Student: A tyrosine on the target, an orphan protein from Alteromonadales, has three side chains of our minibinder gathered against it.

The target sequence is: MLVAHYIDAALNVAKNFEQLDNPLLQEYYLRRTHHEIINKMCDPLTHNAIRKQCLHQLHKPLLALKRFYISHNSRAKFLLLEREARILSHEFNPF

The 81-residue starting binder is: SDEEVEEFEKLIKKFLKKLDEKDETFSKLNNKPGSADISLDEVEKAFEKALEKQAKGSKDGDKLIKLHKNMKKKGKEALSN

Predicted complex (target, then binder):
Amino acid sequence: MLVAHYIDAALNVAKNFEQLDNPLLQEYYLRRTHHEIINKMCDPLTHNAIRKQCLHQLHKPLLALKRFYISHNSRAKFLLLEREARILSHEFNPF
Amino acid sequence: SDEEVEEFEKLIKKFLKKLDEKDETFSKLNNKPGSADISLDEVEKAFEKALEKQAKGSKDGDKLIKLHKNMKKKGKEALSN
Repeated sequence: MLVAHYIDAALNVAKNFEQLDNPLLQEYYLRRTHHEIINKMCDPLTHNAIRKQCLHQLHKPLLALKRFYISHNSRAKFLLLEREARILSHEFNPF
Repeated sequence: SDEEVEEFEKLIKKFLKKLDEKDETFSKLNNKPGSADISLDEVEKAFEKALEKQAKGSKDGDKLIKLHKNMKKKGKEALSN
């Protein structure tokens, strides 16, 4: 599925920056991927099939962000992102 | 595509050390991830500006800049329809 392939590719780019020890760009690609999914899931102009795929894939960048923020002693920043995602996924559920 | 991601990863390795060493913004921002409220727009602009300063003008650098822009465009297209 095109959404899943984009998510996987973006997360692979972030993993590459982890291997290169560049946490700034690692965080950037993780957060960009997460925010793009959230924005499309919540956009009423996006086809419902795309919104459903965004909800289905949402756990992937969140899990990567969890590992990243916990390993960098920044758990509070992850909890804010997770709370936002939970609220928005309930409010804008395409199912 | 997988090919574009692989080429991007190949090229970024050539310039990443230079970006980290010569770009003061990346050096300061590459501190602890939880220590600053830095927006995605600020990081993206800093990254793109650093590419223009440190990579533009060489064959590999110009290709890297183009790949970055293409990958952003295709990400938007993948999520658009």

What surrounds that tyrosine?

Tutor: It is Y28, met by the binder's L40, V43 and E44. Binder helix 1 lies along target V13, F17 and L20, helix 2 covers target L24 and L25, and helix 4 reaches target Y6. All structures and outcomes here are computed predictions, untested by experiment. Each variant is compared with the baseline, the best design so far.

Student: What does L40Q do in binder helix 3?

Tutor: It is predicted to be harmful. Leucine rests against target Y28, R31 and H35. Glutamine keeps the first two and hydrogen-bonds to the Y28 backbone, but loses H35. Binder H68 also gains a hydrogen bond to target Y29, yet these bonds apparently cannot replace leucine's nonpolar packing.

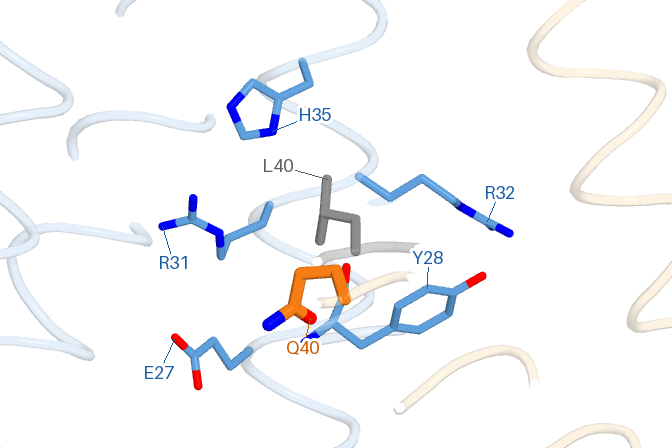
L40Q beside target Y28, R31 and H35, with the old side chain gray, the new one orange and target residues blue. Each close-up shows one of several predicted models, with close polar atoms joined by dashes; the text goes by what most predictions agree on, which may be fewer bonds.

Student: And K13V, in helix 1?

Tutor: The prediction is harmful. Both side chains touch target L20, and binder G34 gains a backbone hydrogen bond to target E27, so the contacts don't explain the setback.

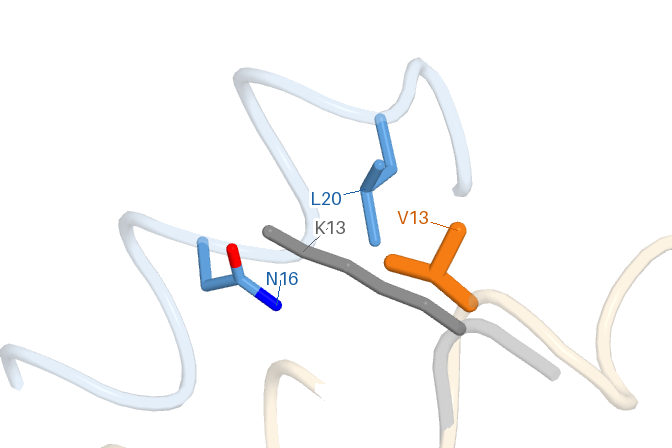
K13V with target N16 and L20.

Student: What about H68V/G75V in helix 4?

Tutor: That pair comes out harmful. Binder H68 grazes target Y29 and R32, whereas V68 holds no lasting contact. Binder G75 skims target Y6, and V75 only skims Y6 and E36. Neither valine finds real packing, but their effects can't be separated.

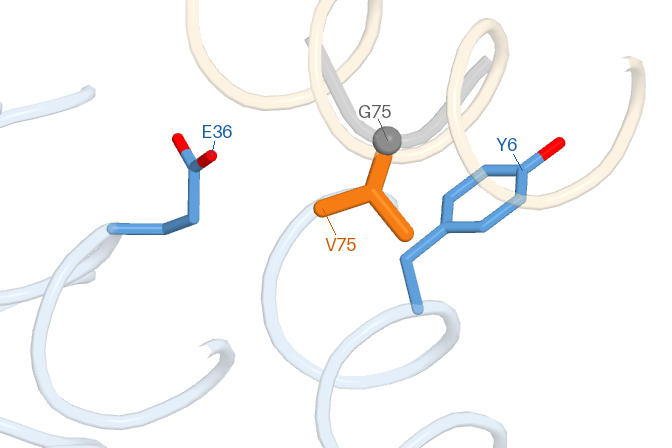
G75V near target Y6 and E36.

Student: How does E44L fare in helix 3?

Tutor: It is predicted to be very harmful. Glutamate both lies against target Y28 and hydrogen-bonds to it. With leucine, the binder can't be placed with confidence. A leucine side chain cannot make that bond, which suggests the polar link helps position the binder.

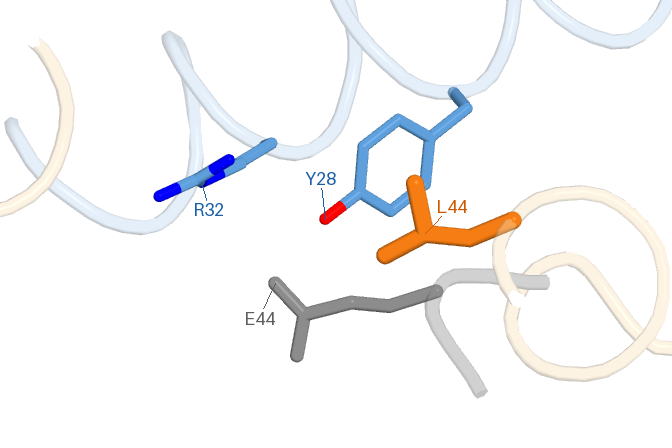
E44L with target Y28 and R32.

Student: What happens with E9M in helix 1?

Tutor: This substitution is predicted to be helpful, and it joins the baseline. Glutamate touches target N16, while methionine reaches F17 too, plausibly because a flexible nonpolar chain suits an aromatic ring. Binder V5 adds target A9 and N12, and binder F8 adds target Y29, though binder L16 loses target N22.

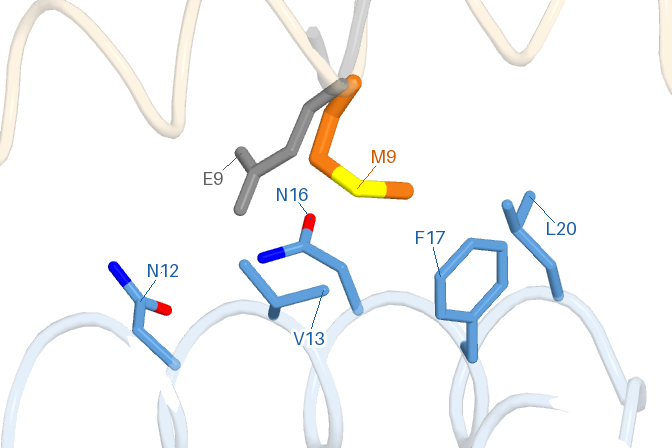
E9M among target V13, N16 and F17.

Student: And F8I/L79M, in helices 1 and 4?

Tutor: Very harmful, by the prediction. Binder F8 nestles against target V13, F17 and Y29, but isoleucine holds none of them, and binder V5 and M9 lose contacts too. At binder position 79, methionine trades target V3 for I37. New contacts from binder H68 and M71 don't compensate. I suspect the missing ring, though neither substitution is tested alone.

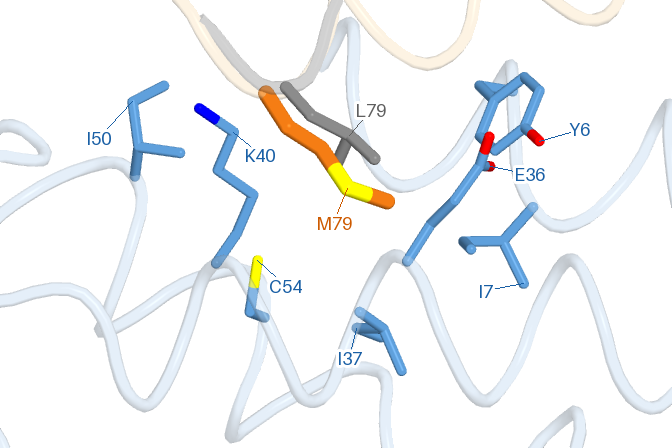
L79M with target Y6, E36, I37 and K40.

Student: What about V5I/L40Q, in helices 1 and 3?

Tutor: The combination is predicted to be harmful. Binder position 5 loses target N12, and position 40 again loses target H35, as with L40Q alone. Binder L16 also leaves target F17, and binder I38 drops its backbone hydrogen bond to target R31.

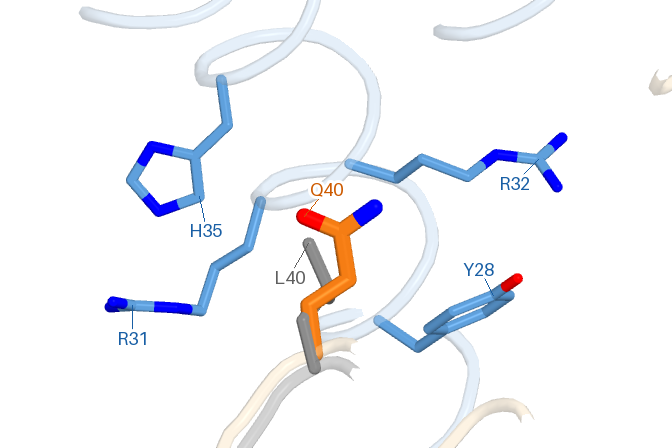
L40Q with target Y28, R31, R32 and H35.

Student: How about V43T/F47L, both in helix 3?

Tutor: Expect it to be harmful. Binder position 43 still meets target L24 and Y28, and 47 still meets target L25. With the partners unchanged, I can only infer that a more polar threonine or a smaller leucine covers this hydrophobic patch less well.

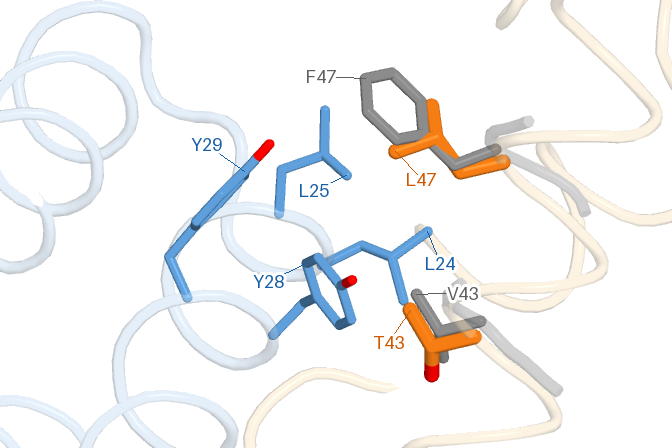
V43T/F47L against target L24, L25 and Y28.

Student: And V5I/G75V together?

Tutor: They are predicted to be very harmful. Binder V75 now presses on target Y6, and binder L16 regains target N22. However, binder position 5 loses target N12, binder F8 loses target Y29, and binder I38 loses its bond to target R31. The added bulk may shift the binder, but either substitution could be responsible.

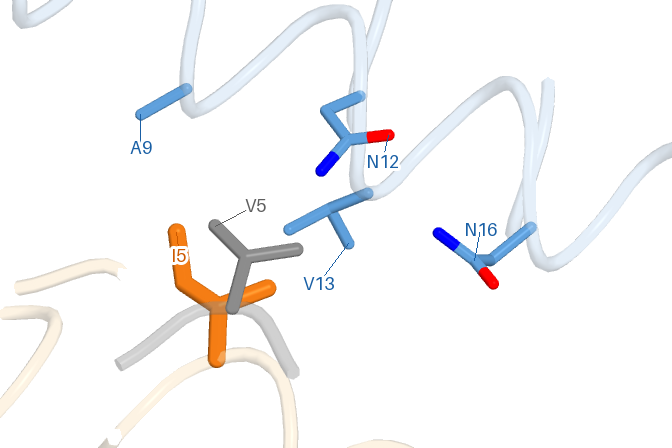
V5I near target A9, N12 and V13.

Student: What does M9I/F47M do?

Tutor: It is harmful in the prediction. Binder I9 keeps target N16 and F17, but M47 only brushes target L25, Y28 and Y29, where phenylalanine sits firmly on L25. Binder L16 and F26 lose target F17 and L24, respectively. Both variants replacing F47 fare worse, which hints that its ring matters, although each carries a second substitution.

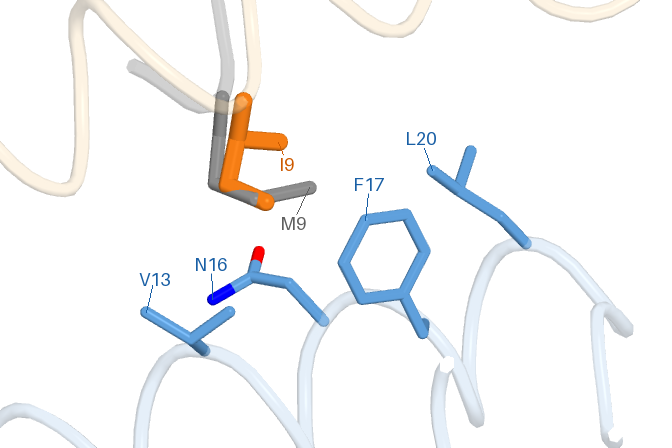
M9I with target N16 and F17.

Student: And G75A by itself?

Tutor: It is predicted to be harmless, ranking about level, so the baseline keeps glycine. Alanine firms up the faint contact with target Y6, and binder D41 gains a salt bridge to target R32. Those gains may be offset by binder F8 losing target Y29 and binder I38 losing its bond to target R31.

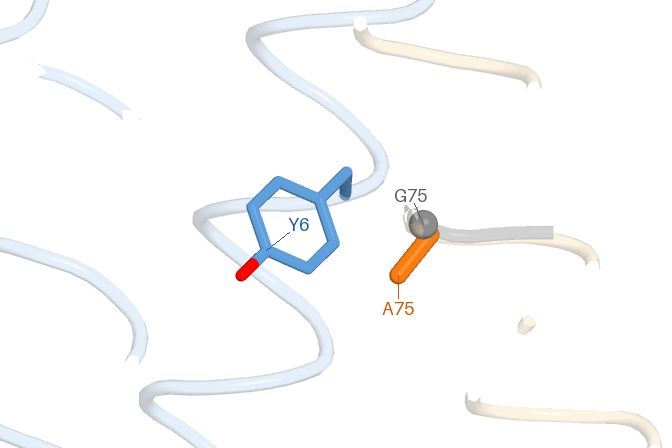
G75A beside target Y6.

Student: What about N30V/V43I, in helices 2 and 3?

Tutor: The prediction is helpful, and both carry forward. Binder position 30 loosens its contact with target L24, I43 keeps target L24 and Y28, and binder F47 gains Y28. Isoleucine's extra carbon may fill the patch better, consistent with the threonine variant's decline, but the credit belongs to the pair.

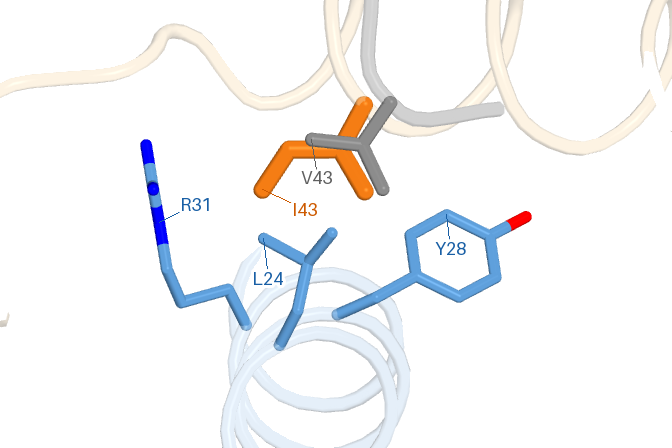
V43I with target L24, Y28 and R31.

Student: How does I38Y/N81V fare in the binder's loop regions?

Tutor: It comes out harmful, for no reason evident in the contacts. Binder position 38 retains its backbone hydrogen bond to target R31. Position 81 goes from grazing target H47 to grazing H47 and I50.

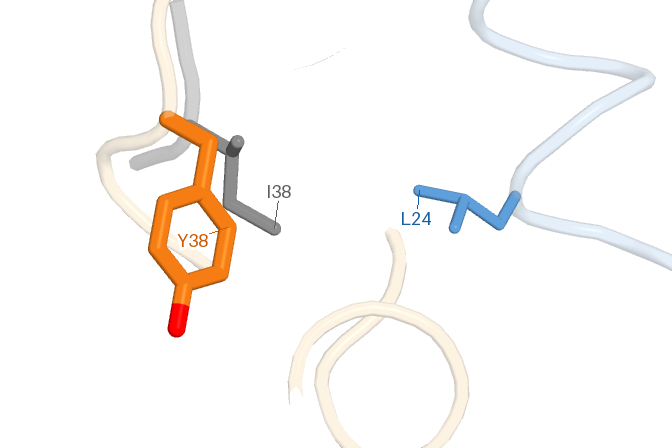
I38Y near target L24.

Student: And V5E/G34V, in helix 1 and the loop after helix 2?

Tutor: This variant is predicted to be helpful and becomes the baseline. Binder V34 keeps glycine's backbone hydrogen bond to target K77 and adds packing against target F68, Y69 and H72, rings that suit a nonpolar side chain. Binder E5 gives up target A9 but hydrogen-bonds to N12. Some packing shifts elsewhere, and binder S35 gains a backbone hydrogen bond to target S74. Either substitution may contribute.

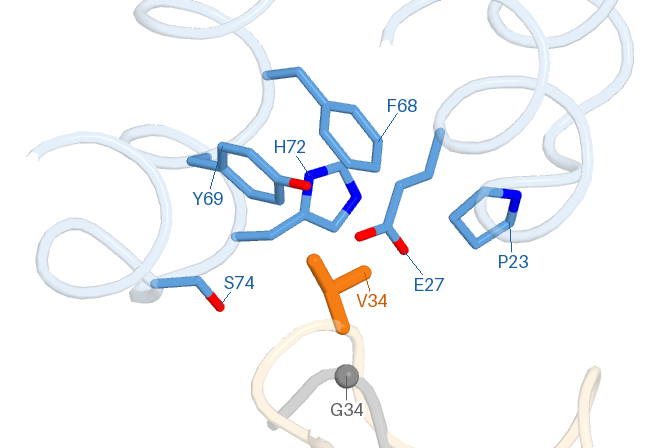
G34V with target F68, Y69, H72 and S74.

Student: What happens with F15Y/V34G?

Tutor: Together they are predicted to be harmful. Binder position 15, in helix 1, has no stable target contact either way. Glycine at 34 loses all three target rings and the K77 bond, and binder S35 lets go of target S74. That supports a role for valine, though F15Y could have its own cost.

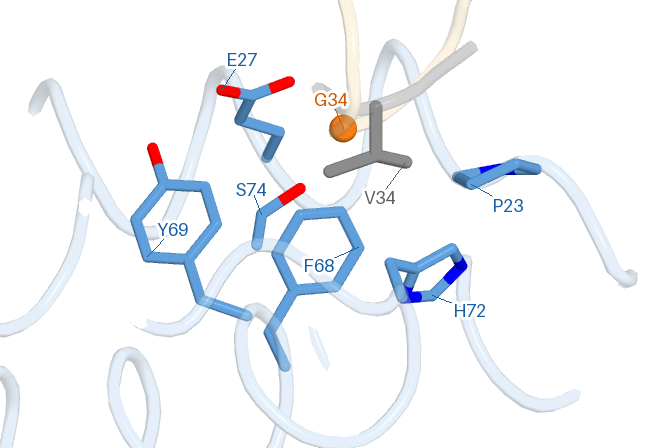
V34G with target F68, Y69, H72 and S74.

Student: And S80D in helix 4?

Tutor: Harmless, with about the same predicted standing, so serine stays. Its hydrogen bond to target K40 becomes a salt bridge with aspartate. Perhaps the cost of drawing charges away from water cancels their attraction.

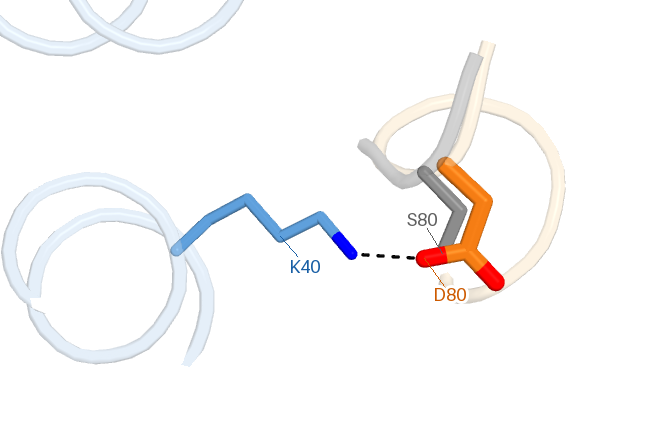
S80D beside target K40.

Student: Which design is best overall?

Tutor: The one carrying V5E/E9M/N30V/G34V/V43I, which ranks far above the start and has a confidently predicted interface.

Its sequence is: SDEEEEEFMKLIKKFLKKLDEKDETFSKLVNKPVSADISLDEIEKAFEKALEKQAKGSKDGDKLIKLHKNMKKKGKEALSN

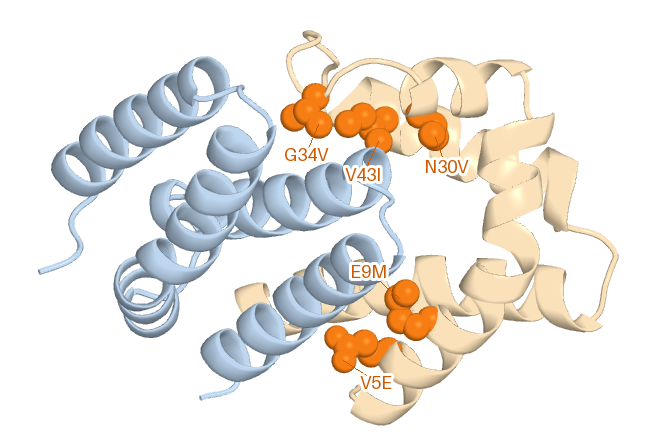
The whole final complex, with the target pale blue, the binder pale orange and side chains that differ from the start as orange spheres.

Student: So what does this target want from a binder?

Tutor: The predictions favor broad nonpolar packing with a few well-placed hydrogen bonds. Around target L24, L25 and Y28, they favor binder L40, I43 and F47, with E44 as the tyrosine's polar partner. Along target F17, they favor a ring at binder position 8 and methionine at 9, with E5 nearby bonding to target N12. Target F68, Y69 and H72 appear to suit valine at binder position 34. Binder F26 on target L24 and L25, and binder A78 and L79 on target Y6, extend the packing. Among these, the evidence is clearest at binder positions 9, 40 and 44, each changed alone.

The predictions argue against binder substitutions E44L, L40Q and K13V. Less directly, they disfavor removing the rings at binder positions 8 and 47, or placing isoleucine at 5 or valine at 75, where glycine or alanine suffices. An added hydrogen bond or salt bridge does not by itself bring a predicted gain, so weigh it against any packing lost.